# Shaping a minibinder against YhbY, side chain by side chain

A proline in a loop near the C terminus of the target offers a small, rigid ring for a binder to lean against. The target is YhbY, an RNA-binding protein from Pseudomonadota involved in ribosome assembly. The binder, a 94-residue protein with three helices, meets this C-terminal region and a helix near the target's N terminus.

Target sequence: MSKKSNQDIRQFRAIGHKLKPVVTVAGNGLTDNVVSEVERALEQHELIKIKLAVGGKEAKTAVTEELCDRTGAEVVQSIGNVILVLRRTAQPDPRLSNLLRVI

Starting design: GLLERIAERIEAIYDRLDEEMEEEFPAAEAGIADPLERYRAAYEVNIRYMRRKRRVLRIAERLGVRVDAGIAEFAERYARQSYADVVARYRERN

Structure prediction before any mutation:
Amino acid sequence: MSKKSNQDIRQFRAIGHKLKPVVTVAGNGLTDNVVSEVERALEQHELIKIKLAVGGKEAKTAVTEELCDRTGAEVVQSIGNVILVLRRTAQPDPRLSNLLRVI
Amino acid sequence: GLLERIAERIEAIYDRLDEEMEEEFPAAEAGIADPLERYRAAYEVNIRYMRRKRRVLRIAERLGVRVDAGIAEFAERYARQSYADVVARYRERN
């Protein structure tokens, strides 16, 4: 639904500081394989970091918008070549969700 | 300094707690056929380890390490809300 509510964004960003990127989008962009990796990671972990190893700022913006459109994820933070994205699931897995396993 | 070494030990304790939690999940879920009860078993493991981490944060704070206690409070609130939503969804289907 919405992660725009309030102080939760502050907490998502705090959790994200401890995370390592789990997917890298390289020069070929959002290939079907990359999108599949992002989908799996979002379903398992809900909150993930993605490294954008693409051209300049315009390419990063375009990839980010396409990724969010295709996966339904929301951007929580963008710093340099890394974005932190969130997609909550209806039944978070206590073993895997970064929102449940946090520190 | 001393505070830095204390912070490093706190991080190591967290890593060990996470390893222990991962080992407990299979045992806690073993033999449970009902999906809701299996989910509840995993939820209870997660909550127990969140509480252990909270105790570690309180000790660290007493020793002068700055900690972000808000993350632990958020995680427990999120877990409770998520569990309540799962239970509600099961009741709607039955």

All structures and binding effects described here are computed, not measured. Each variant is built on and compared with the template, meaning the best design so far.

## A75Q

Q: What happens when alanine 75, on binder helix 3, becomes glutamine?

A: Computed binding goes up, and this variant becomes the template. Alanine touches only target V102, whereas glutamine rests against target I15 and L99 and hydrogen-bonds to the backbone of N98 and R101. Its amide probably helps by fastening exposed main chain.

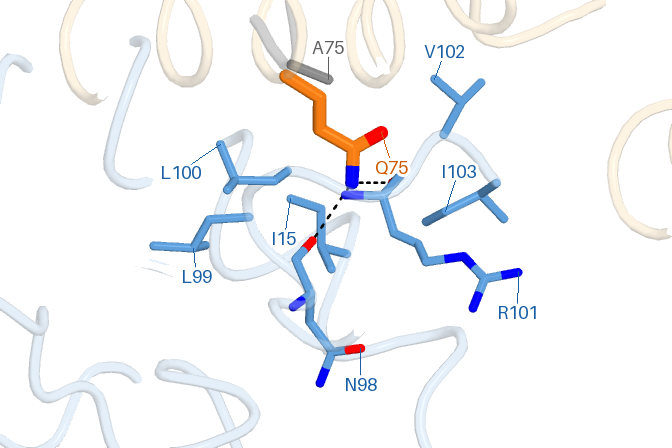
A75Q, with the old side chain gray, the new one orange, and target I15 and N98 through I103 blue. Throughout, dashed lines are the polar contacts of just the one model drawn; the text goes by what most predictions agree on, which may be fewer bonds.

## G70Q

Q: How does glutamine fare in place of glycine 70 on the same helix?

A: It is predicted to be tolerated, with no clear gain, so the template stays. Both residues merely graze target Q11, and the added side chain seems to find little to do.

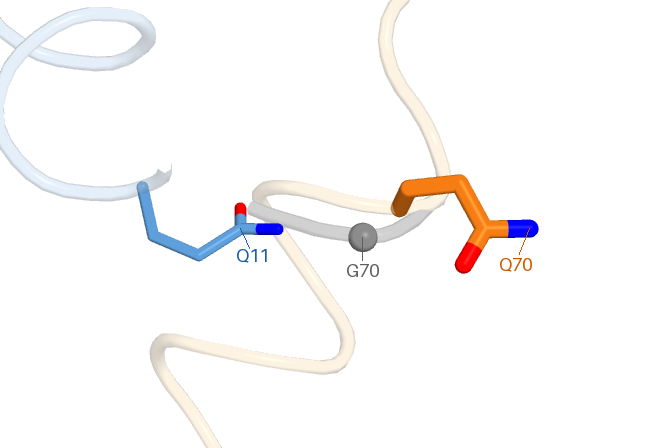
G70Q beside target Q11.

## Q75L

Q: What if binder position 75 carries a nonpolar leucine?

A: The variant scores far below the template. Glutamine bonds to the backbone of target N98 and R101, which a leucine side chain cannot do. That may explain the drop, but the variant has no reliable pose from which to read contacts.

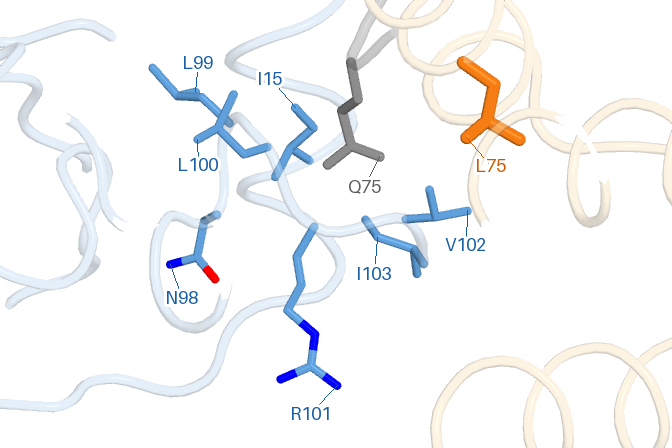
Q75L laid onto the template's pose, near target I15 and N98 through I103.

## Y39A

Q: What follows from trimming tyrosine 39, on binder helix 2, to alanine?

A: Computed binding goes down sharply. Tyrosine lies against target Q91 and P94 and hydrogen-bonds to the P92 backbone, while alanine makes no lasting contact. Binder R89 also loses its bond to target A90, suggesting a looser hold on the whole loop.

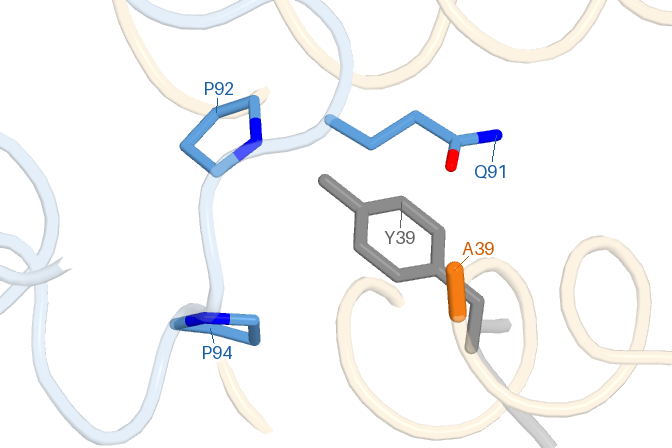
Y39A with target Q91, P92 and P94.

## I71N

Q: How does a polar asparagine compare with isoleucine 71 on binder helix 3?

A: The variant is predicted to bind more weakly. Isoleucine covers target A14 and I15; asparagine gives up that packing and hydrogen-bonds to target Q11. New backbone bonds nearby apparently cannot repay the lost hydrophobic contact.

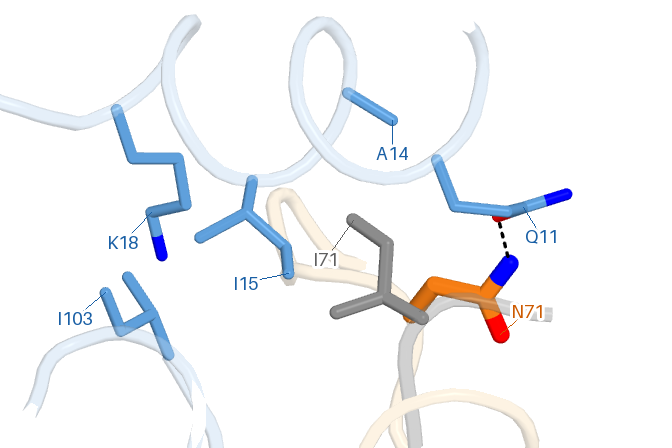
I71N among target Q11, A14, I15, K18 and I103.

## F25R

Q: What does arginine do in place of phenylalanine 25 on binder helix 1?

A: This change is predicted to be damaging. Either side chain touches target P94 and R95, but arginine puts a positive charge beside R95, probably causing repulsion. The salt bridge from binder E22 to target R101 disappears too.

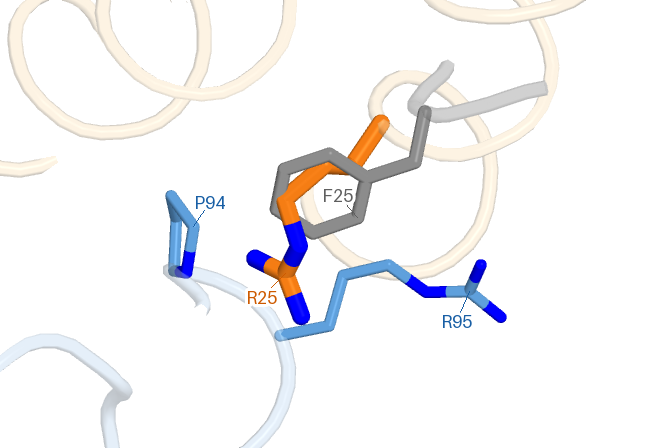
F25R next to target P94 and R95.

## F74T

Q: And if phenylalanine 74, on binder helix 3, becomes threonine?

A: Computed binding goes down. The ring spans target D8, Q11, F12 and I15, while threonine reaches only Q11. Neighboring binder residues pick up contacts, but these seem a poor substitute for broad coverage of the target helix.

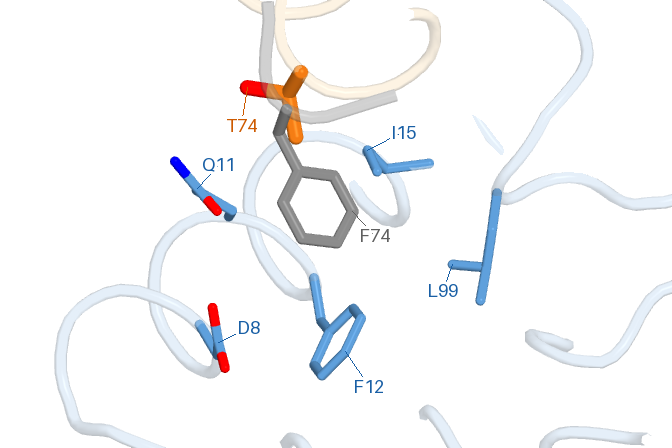
F74T with target D8, Q11, F12, I15 and L99.

## D85L

Q: Does exchanging aspartate 85 for leucine, farther along binder helix 3, matter?

A: The variant scores level with the template and is not kept. Neither residue stays in contact with the target, which is probably why removing the charge matters little.

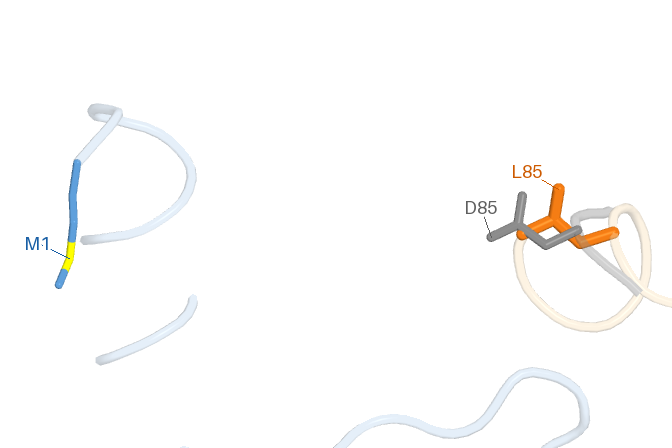
D85L with target M1.

## E22Y

Q: How does the design respond to tyrosine in place of glutamate 22 on binder helix 1?

A: It is predicted to bind far more weakly. Glutamate forms a salt bridge with target R101, and tyrosine is both neutral and bulkier. No dependable pose emerges for this variant, so the structural cause remains uncertain.

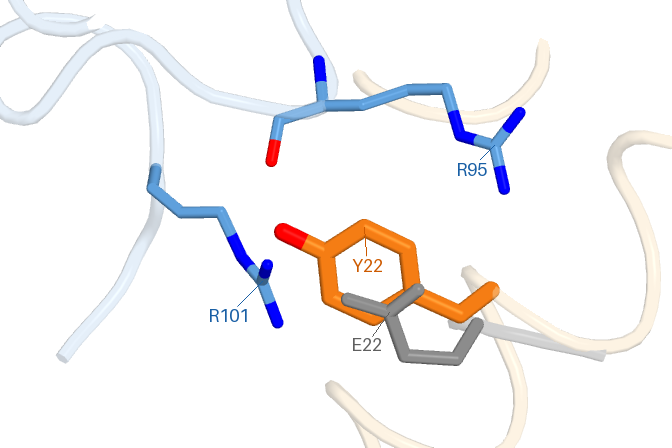
E22Y laid onto the template's pose, near target R95 and R101.

## V86T

Q: What comes of replacing valine 86, on binder helix 3, with the similarly shaped threonine?

A: The change is predicted to be severely damaging. Both residues sit against target Q91, so the contacts do not explain the loss. One possibility is that the new hydroxyl is shielded from water without gaining a partner.

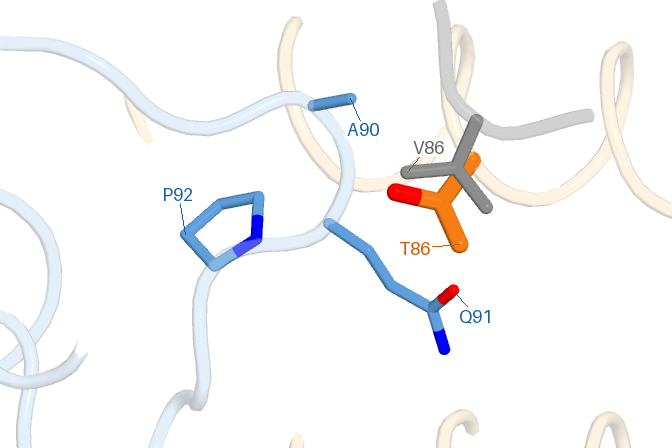
V86T beside target A90, Q91 and P92.

## E22Q

Q: What if binder E22 becomes glutamine, its neutral counterpart?

A: Computed binding holds about steady, and the template keeps glutamate. The salt bridge to target R101 gives way to a hydrogen bond with the backbone of target R95, which may compensate. Loss of charge alone therefore seems unlikely to explain the tyrosine result.

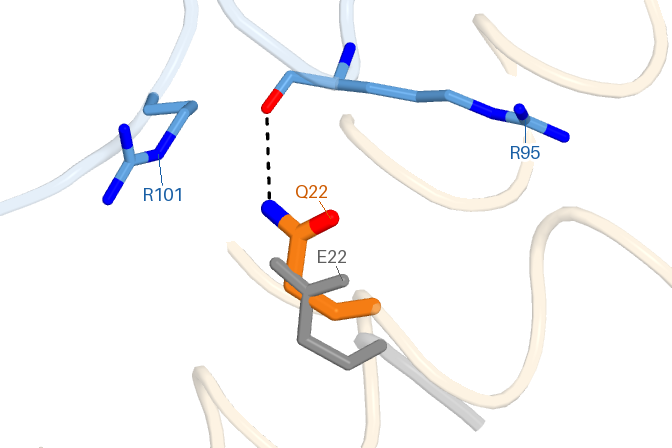
E22Q with target R95 and R101.

## K53W

Q: How does a large tryptophan fare in place of lysine 53 on binder helix 2?

A: It is predicted to be tolerated, leaving the template as it is. Lysine touches target V102 and hydrogen-bonds to its backbone; tryptophan drops that bond and lies against V102 and I103. The added packing may simply offset the lost bond.

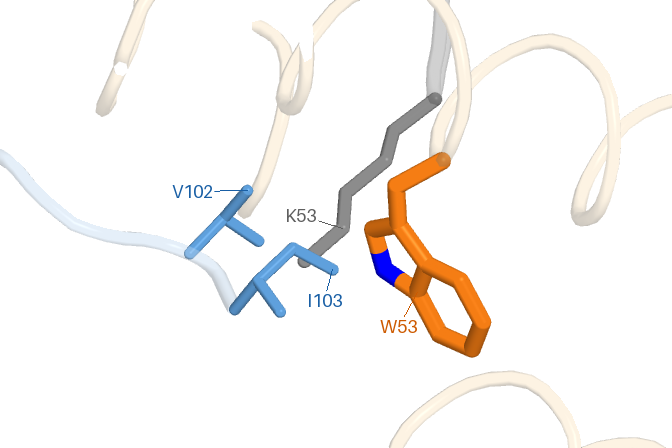
K53W near target V102 and I103.

## E22D

Q: What is the effect of shortening binder E22 to aspartate?

A: The variant scores above the template and replaces it, now carrying A75Q+E22D. Both acids pair with target R101, and packing elsewhere shows both gains and losses. The contacts give no clear reason, though a shorter side chain may sacrifice less freedom in forming the same bridge.

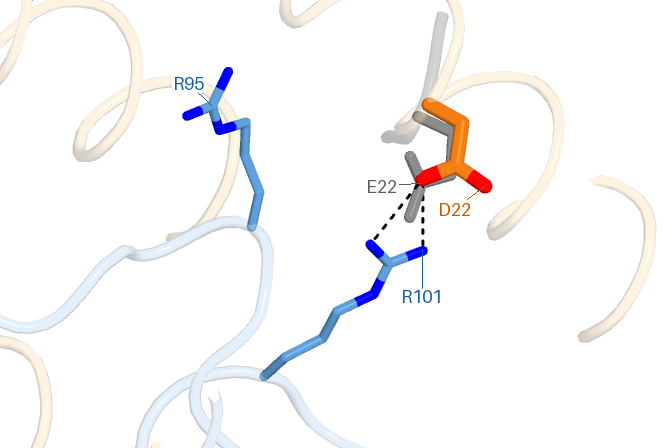
E22D alongside target R95 and R101.

## S82R

Q: What happens when serine 82, on binder helix 3, grows into arginine?

A: Computed binding goes down. Serine only brushes target P92 and L100. Arginine presses against both, forms a salt bridge with target E46 and bonds to the target T89 backbone. However, it also approaches the positive target R88, and binder R89 loses its bond to target A90. These costs appear to outweigh the gains.

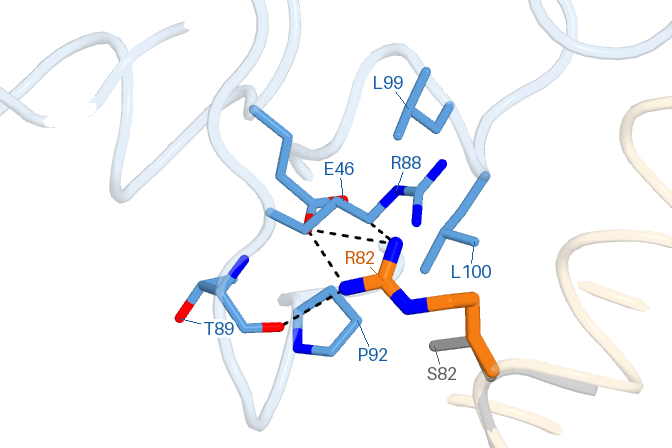
S82R among target E46, R88, T89, P92, L99 and L100.

## N46Y

Q: How does tyrosine compare with asparagine 46 on binder helix 2?

A: The variant is predicted to bind much more tightly, making A75Q+E22D+N46Y the template. Asparagine touches target P94 and hydrogen-bonds to the backbone of target L100. Tyrosine does both and also lies against L100. Contacts shift elsewhere too, but a likely benefit is covering more nonpolar surface while keeping the polar anchor.

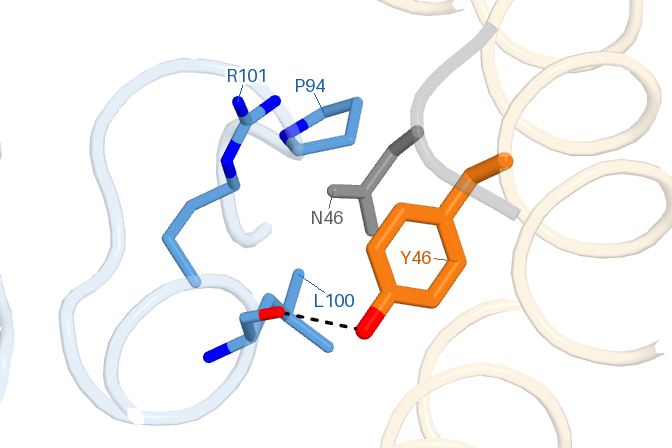
N46Y with target P94, L100 and R101.

## R89V

Q: What does valine do in place of arginine 89, near the end of binder helix 3?

A: This variant scores below the template. Arginine touches target A90 and bonds to its backbone, whereas valine makes no steady contact. Binder V86 also leaves target Q91, and new contacts from binder Y43 apparently fall short of compensating.

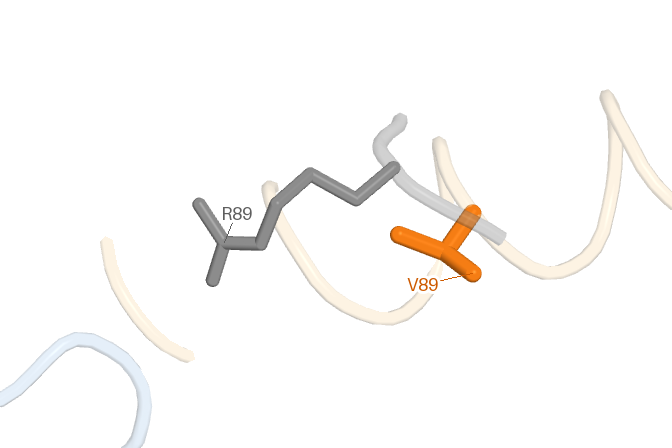
R89V, with the old binder laid onto the new pose and no target residue close enough to draw.

## Y39R

Q: What if binder Y39 becomes arginine?

A: Computed binding is about unchanged, and the template keeps tyrosine. Tyrosine touches target Q91 and bonds to the P92 backbone. Arginine instead bonds to the Q91 backbone, rests on P92 and forms a salt bridge with target D93, though it nears the positive R95. Together with the alanine result, this suggests that the position needs a side chain able to reach the loop and bond to it.

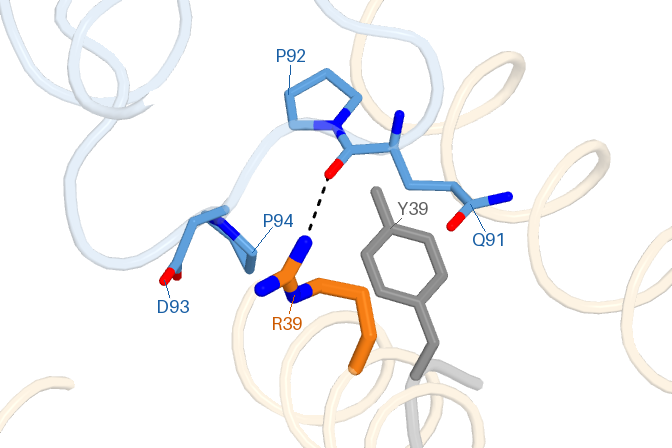
Y39R beside target Q91, P92, D93 and P94.

## The resulting design

The best design is A75Q+E22D+N46Y, predicted to bind far more tightly than the start, with a confidently modelled interface.

Final sequence: GLLERIAERIEAIYDRLDEEMDEEFPAAEAGIADPLERYRAAYEVYIRYMRRKRRVLRIAERLGVRVDAGIAEFQERYARQSYADVVARYRERN

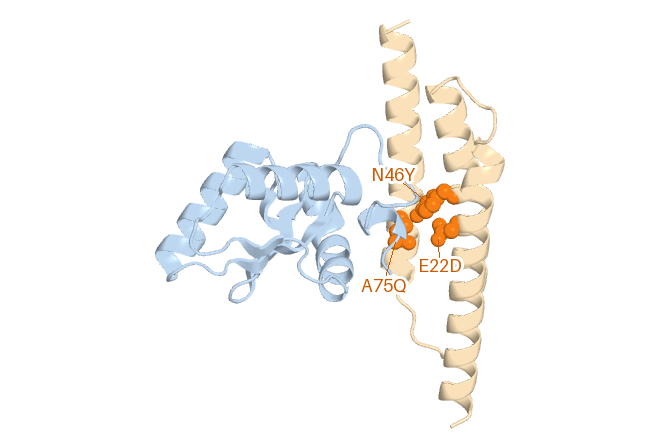
The final complex, with the target pale blue, the binder pale orange and the side chains of A75Q+E22D+N46Y as orange spheres.

## What this target wants from a binder

The predictions favor side chains that both pack against YhbY's C-terminal region and hydrogen-bond to its backbone. Binder Y46 does this at target L100, and in the final design binder Q75 touches L100 and bonds to target V102. The target loop from A90 to P94 calls for a long hydrogen-bond donor, tyrosine or arginine, at binder position 39, along with valine at 86 and arginine at 89.

Against the target's N-terminal helix, the predictions favor hydrophobic coverage from binder I71 and F74. Near the target's R95 and R101, they prefer phenylalanine over arginine at binder position 25 and a short acid at 22.

Changes expected to weaken binding include shrinking binder position 39 to alanine, 74 to threonine or 89 to valine, making 71 or 86 polar, and placing leucine at 75 or tyrosine at 22. Arginine at 25 or 82, close to the target's own arginines, is also disfavored, even where it adds contacts.